User: How does a binder grip a site where water-avoiding aromatic rings sit among lysines and glutamines that are content in water? The target is Jeotgalicoccus NusB, a transcription antitermination protein, and the binder is a nanobody.

Target: MKRHEQRQKAFQLLFQTDKDIVDLTNAKYYEVYQSEMFIKAIVDYYFANDESINGKISSSLTGYTIDRISKVERNILRIAISELEVHDSPVKVIIDEAVRLAKNYGDKDSHRFVNGVLKNFAVQNEG

Starting binder: EVQLVESGGGLVQAGGSLRLSCVASGIDLGDNFMAWYRQPPGNERDWVATIFVDSTDYADSVKGRFTVSRDNAKNTLYLQMNSLEPEDTATYYCWDGFDRIWGQGTLVTVSS

Expert: It must cover the rings while giving polar groups partners to replace that water. Every structure and binding effect here is inferred by computation, not observed. Numbering is sequential along each chain, not an antibody scheme. Substitutions are always in the binder, and the residues they contact are the target's.

User: CDR1's Asp31 forms a salt bridge with Lys28. In CDR2, Phe52 lies against Gln12, Phe15 and Gln16, while Ser55 touches Phe15 and hydrogen-bonds to Gln16's backbone. Your verdict on D31E, F52Y and S55Q: tighter, looser or the same?

Expert: Much looser, by prediction, with no reliable binding arrangement. All three side chains grow, so crowding is plausible. The starting design remains the current lead.

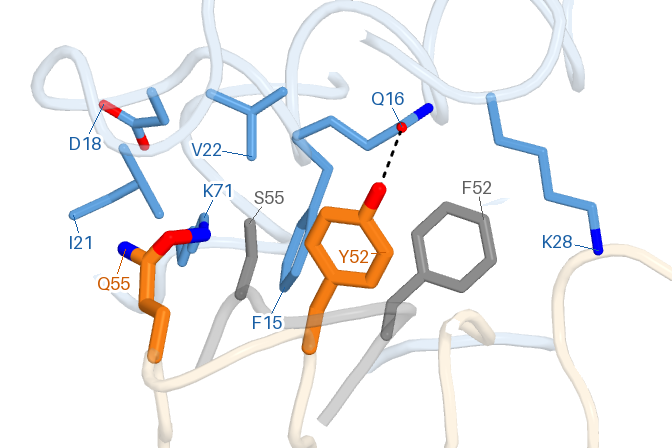
F52Y and S55Q near target Phe15, Gln16 and Lys28, with old side chains gray, new ones orange and target residues blue. Each close-up shows one of several predicted models, with close polar atoms joined by dashes; the discussion ignores those that don't recur across predictions.

User: Leu29 in CDR1 and Phe98 in CDR3 make no steady target contact. Are L29I and F98T worth it?

Expert: Probably, yes. A gain is predicted, and this becomes the current lead. Neither new residue holds a contact, but binder Phe33 now reaches Gln12 and Phe52 reaches Lys28. The loops may settle differently, though the contacts don't show how.

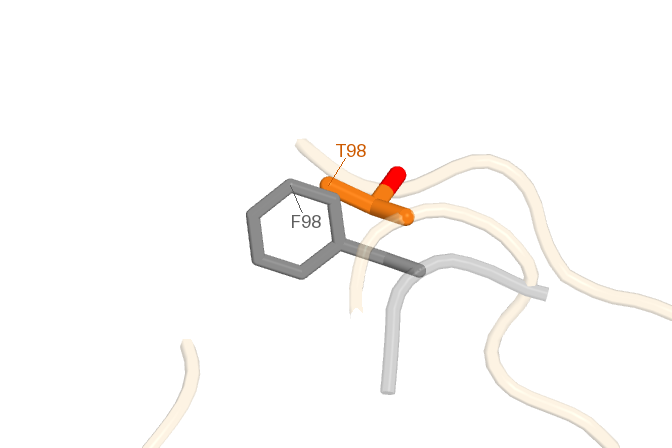
F98T, with no target residue close enough to draw.

User: Asp31 pairs with Lys28, Phe52 spans Gln12, Phe15, Gln16, Lys28 and Tyr29, and CDR3's Gly97 hydrogen-bonds through its backbone to Tyr105. What's the likely effect of D31G, F52L and G97L?

Expert: Likely a large loss in binding. Gly31 has a backbone hydrogen bond to Lys28 but no salt bridge, Leu52 misses Lys28 and Tyr29, and Leu97 touches Tyr105 without the hydrogen bond. Framework contacts with Asp107 and Lys108 also thin out. These losses probably add up.

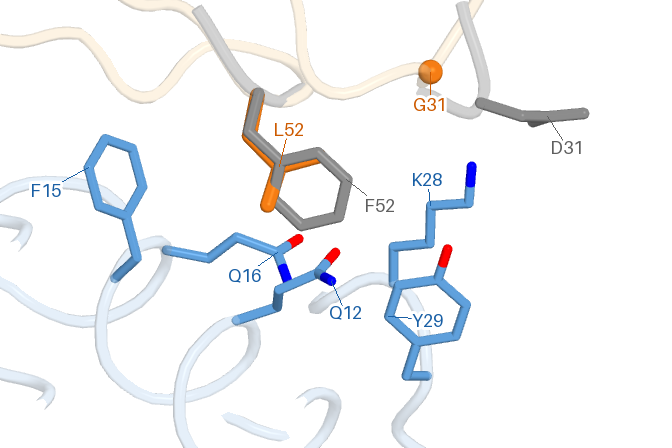
F52L and D31G near target Phe15, Lys28 and Tyr29.

User: CDR1's Phe33 nestles among Phe11, Gln12, Phe15, Val72 and Tyr105, and Phe52 shares Gln12 and Phe15. F33Y with F52W: keep or toss?

Expert: Toss; predicted binding is far worse, and the complex is uncertain. A hydroxyl may be costly in that largely nonpolar pocket, or tryptophan too bulky.

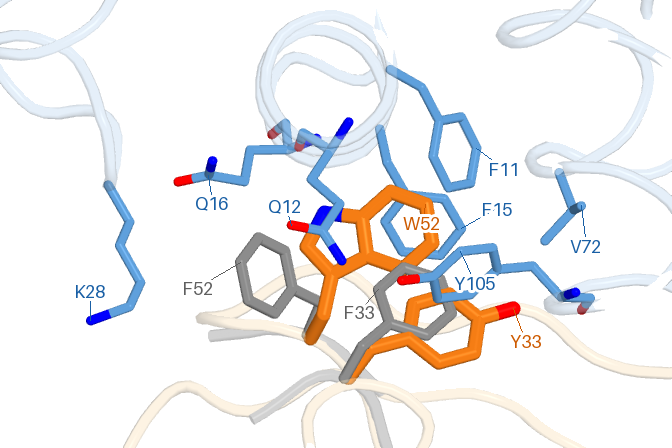
F52W and F33Y overlaid on the lead's pose, near target Phe11, Phe15 and Tyr105.

User: In CDR2, Val53 touches Lys28 and Thr56's backbone hydrogen-bonds to Lys71. Is the V53E, T56L variant worse than the current lead?

Expert: No, they're predicted to be comparable, so the lead stays. Glu53 touches Gln16 and Lys28, while binder Asp31 loses its packing against Lys28. Leu56 keeps the hydrogen bond, presumably because it needs only the backbone.

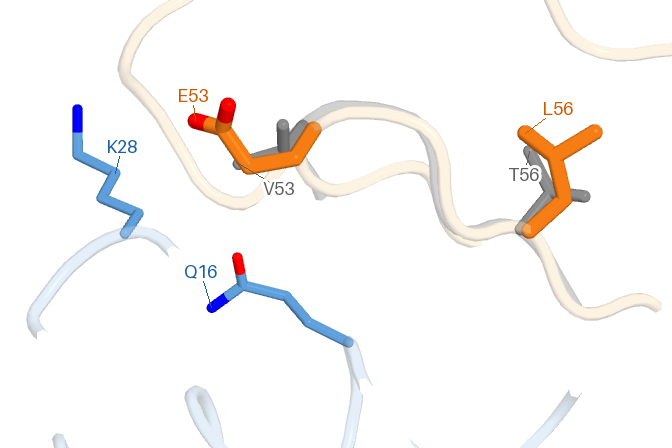
V53E and T56L with target Gln16 and Lys28.

User: Phe52 and Ser55 both meet Phe15 and Gln16, and Gly97 bonds to Tyr105. What do F52Y, S55N and G97Y do to affinity?

Expert: They lower it sharply in the prediction. Tyr52 misses Tyr29, Asn55 keeps the bond to Gln16, and Tyr97 contacts Asn104 and bonds to Tyr105's backbone. However, framework Tyr37 and Trp47 lose hydrogen bonds to Gly106 and Asp107. The added bulk may push that edge away.

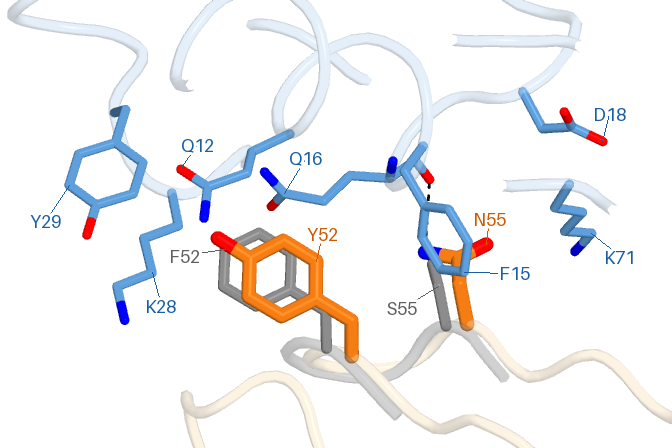
F52Y and S55N near target Phe15, Gln16 and Tyr29.

User: In CDR2, Thr50 touches Phe15, and Asp57 rests against Lys71 and hydrogen-bonds to its backbone. T50Y with D57S: tighter, looser or the same?

Expert: Far looser, as modelled, without a trustworthy fit. Tyrosine may not fit threonine's space, and serine may be too short for aspartate's bond.

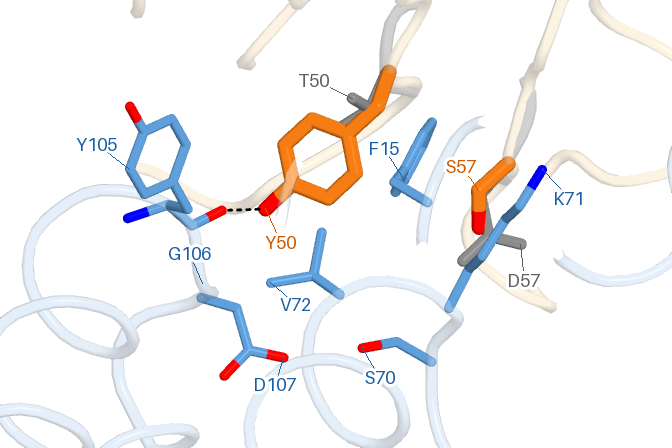
D57S and T50Y near target Phe15, Lys71 and Tyr105.

User: Phe33 fills the pocket by Phe11, while Thr56 and Asp57 hold Lys71. Are F33Y, T56F and D57R worth trying?

Expert: Probably not; binding is predicted to fall steeply, with no dependable contacts. Arginine brings positive charge toward a lysine, though either new aromatic side chain could also be responsible.

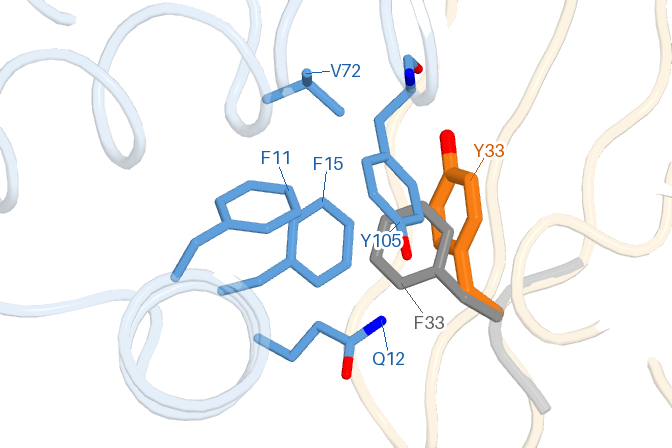
F33Y overlaid on the lead's pose, near target Phe11, Val72 and Tyr105.

User: Ile29 has no steady partner, and Phe52 stretches from Gln12 to Tyr29. What's the likely effect of I29L and F52M?

Expert: Likely a large loss, and the binder's placement is unclear. The starting design binds in the model with Leu29, so suspicion falls on flexible methionine replacing a flat ring.

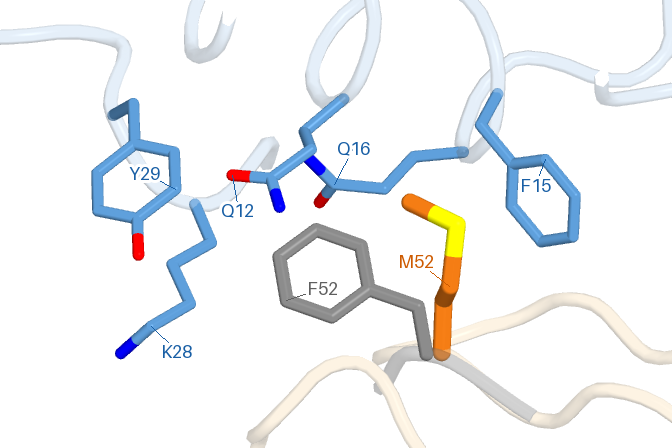
F52M overlaid on the lead's pose, near target Gln12, Phe15 and Tyr29.

User: Asp31 pairs with Lys28, and Thr50 sits against Phe15. D31K with T50F: keep or toss?

Expert: Toss; computed binding drops heavily, and no convincing complex forms. Lysine would repel Lys28, and a ring at 50 may again be too large.

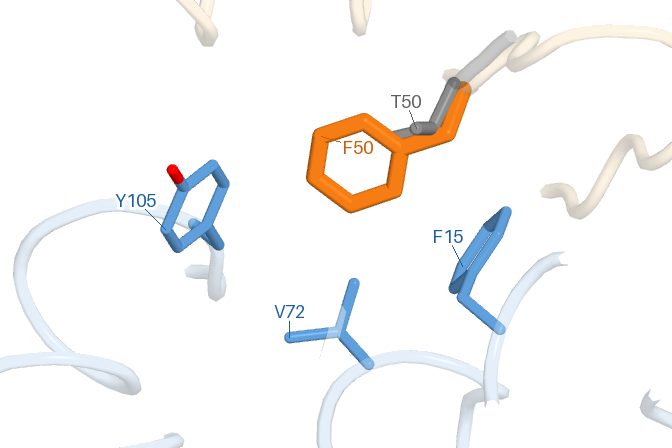
T50F near target Phe15, Val72 and Tyr105.

User: Asp31 meets Lys28, Phe52 covers Phe15 and its neighbors, and Asp57 meets Lys71. Is the D31N, F52E, D57N variant worse than the current lead?

Expert: Yes, predicted to be far worse, with its orientation unresolved. The amides remove negative charge beside lysines, while glutamate puts charge against an aromatic surface. Either could hurt.

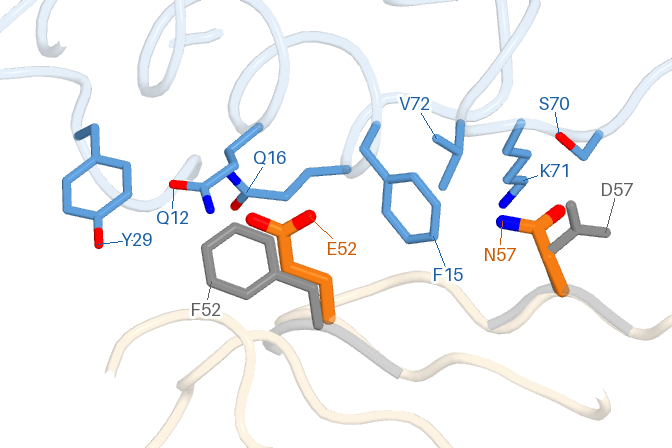
F52E and D57N overlaid on the lead's pose, near target Phe15, Tyr29 and Lys71.

User: Phe33 sits in its pocket, and Asp31 and Asp57 each contact a lysine. What do D31S, F33R and D57Y do to affinity?

Expert: They lower predicted affinity greatly, leaving no credible docking. Burying arginine among rings is probably expensive, and both acids are gone too.

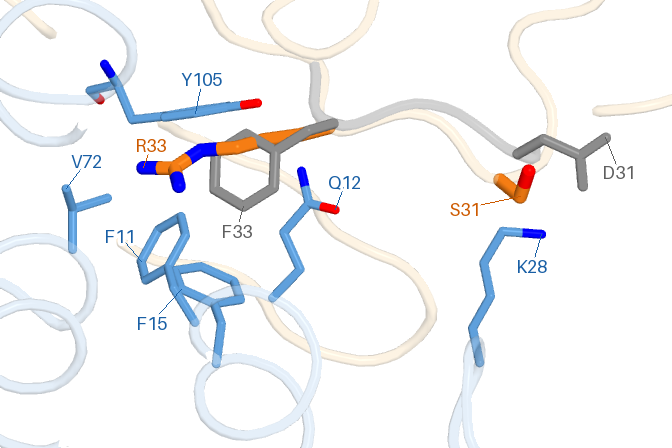
F33R and D31S overlaid on the lead's pose, near target Phe11, Lys28 and Tyr105.

User: Phe33 and Gly97 contact Tyr105, and Ser55 bonds to Gln16. Your verdict on F33L, S55G and G97S?

Expert: Much looser is the prediction, with no clear binding mode. Leucine may underfill the pocket, glycine may loosen CDR2, and serine may strain CDR3; this step can't separate them.

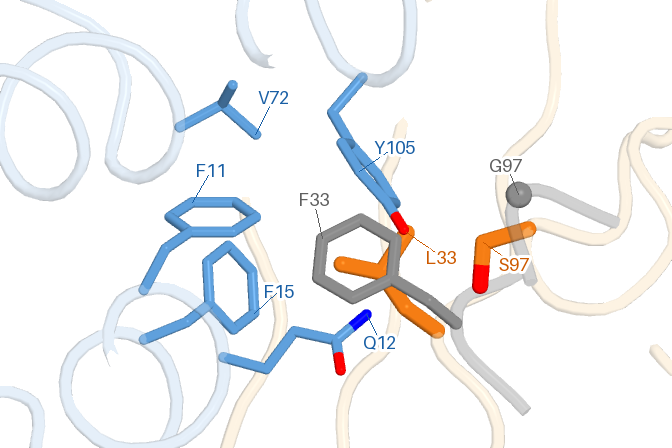
F33L and G97S overlaid on the lead's pose, near target Phe11, Phe15 and Tyr105.

User: Asp57 holds Lys71's backbone, while CDR3's Trp95 only grazes Asn104. Are D57W and W95Y worth it?

Expert: Probably not; a large fall is predicted, and the interface is undefined. Tryptophan at 57 replaces a compact hydrogen-bond acceptor with bulk, though Trp95 might also support its own loop.

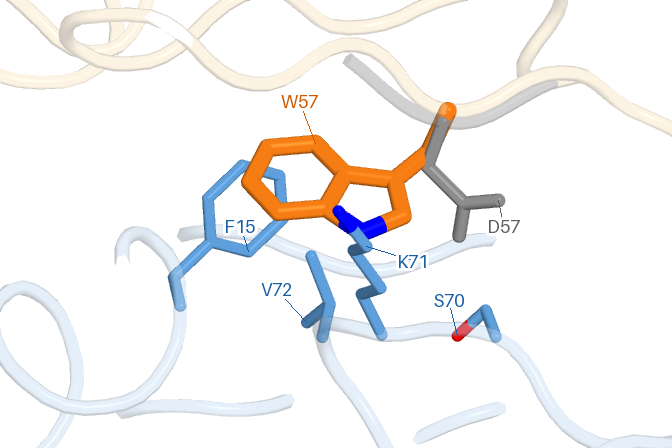
D57W overlaid on the lead's pose, near target Ser70, Lys71 and Val72.

User: Asp31 pairs with Lys28, and Phe33 and Gly97 meet Tyr105. What's the likely effect of D31L, F33Y and G97F?

Expert: Likely a severe loss, with the model unsure where the binder sits. Leucine cannot form the salt bridge, and the larger residues may crowd Tyr105.

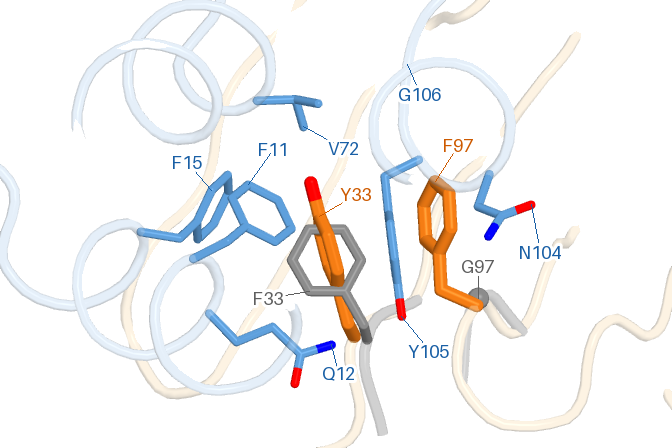
F33Y and G97F overlaid on the lead's pose, near target Phe11, Asn104 and Tyr105.

User: Phe33 and Ser55 touch Phe15. CDR3's Arg100 hydrogen-bonds to Asn104 but lies near the target's own Arg100. F33Y, S55Y and R100N: keep or toss?

Expert: Toss; predicted binding worsens greatly, without a settled complex. Asparagine should ease the repulsion, so the tyrosines are likelier causes. F33Y has accompanied large losses every time, though never alone.

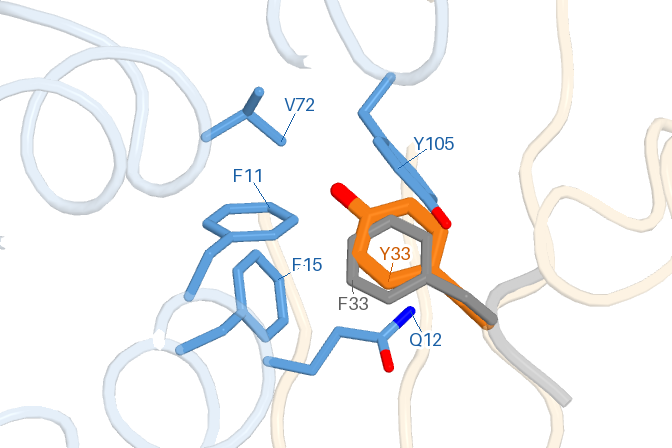
F33Y overlaid on the lead's pose, near target Phe11, Phe15 and Val72.

User: Val53 touches Lys28, Ser55 bonds to Gln16, and binder Arg100 bonds to Asn104 beside a like charge. Is the V53N, S55A, R100D variant worse than the current lead?

Expert: No, it's predicted to be better and becomes the current lead. Asn53 hydrogen-bonds to Gln16. Ala55 loses serine's bond but stays against Phe15, which binder Asp57 now touches too. Asp100 has no steady contact, yet the arginine pairing is gone. The new bond and reduced repulsion may both help.

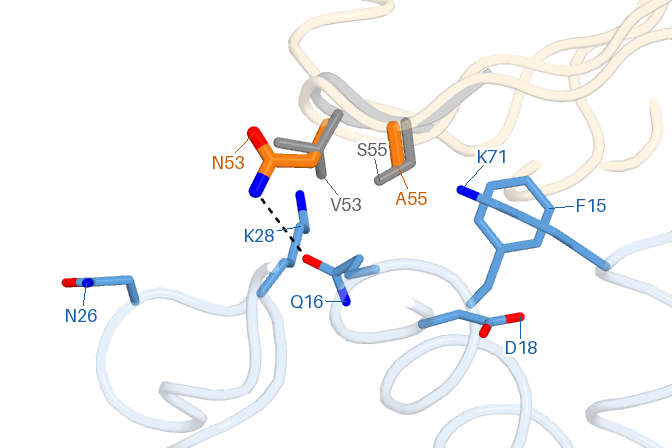
S55A and V53N near target Phe15, Gln16 and Lys28.

User: Which design is best overall?

Expert: This one, carrying L29I, F98T, V53N, S55A and R100D. It is predicted to bind far better than the start, with a confidently modelled interface.

Final binder: EVQLVESGGGLVQAGGSLRLSCVASGIDIGDNFMAWYRQPPGNERDWVATIFNDATDYADSVKGRFTVSRDNAKNTLYLQMNSLEPEDTATYYCWDGTDDIWGQGTLVTVSS

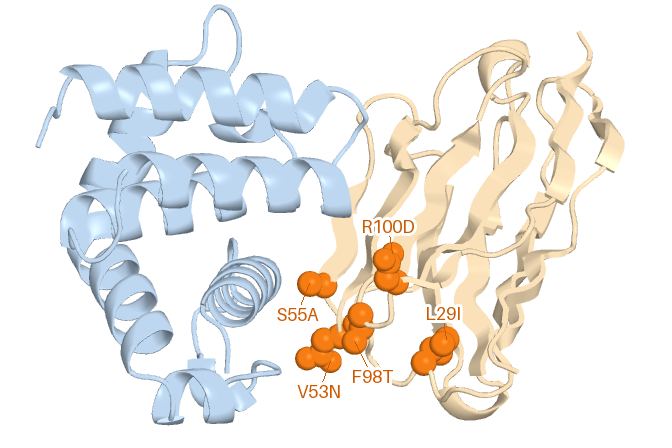
The final complex, with target pale blue, binder pale orange and side chains that differ from the start as orange spheres.

User: So what does this target want?

Expert: The predictions favor phenylalanines at binder positions 33 and 52, covering target Gln12 and Phe15 and extending to Tyr105 and Tyr29 respectively. Around them, they favor compact residues: Thr50 and Ala55 against Phe15, Asn53 bonding to Gln16, and glycine at 97.

At the rim, they favor binder acids facing target lysines: Asp31 at Lys28, Asp57 at Lys71, and framework Glu44 and Asp46 at Lys108. Binder Tyr37 and Trp47 hydrogen-bond along the target's Tyr105 to Asp107 stretch, and Trp95 rests on Tyr105. Position 56 bonds through its backbone and appears to tolerate leucine.

They disfavor replacing either phenylalanine or the acids at 31 and 57, adding bulk at 50, 55 or 97, and putting positive charge near the target's lysines or Arg100. Every step combines substitutions, so these preferences are inferred from patterns rather than isolated effects.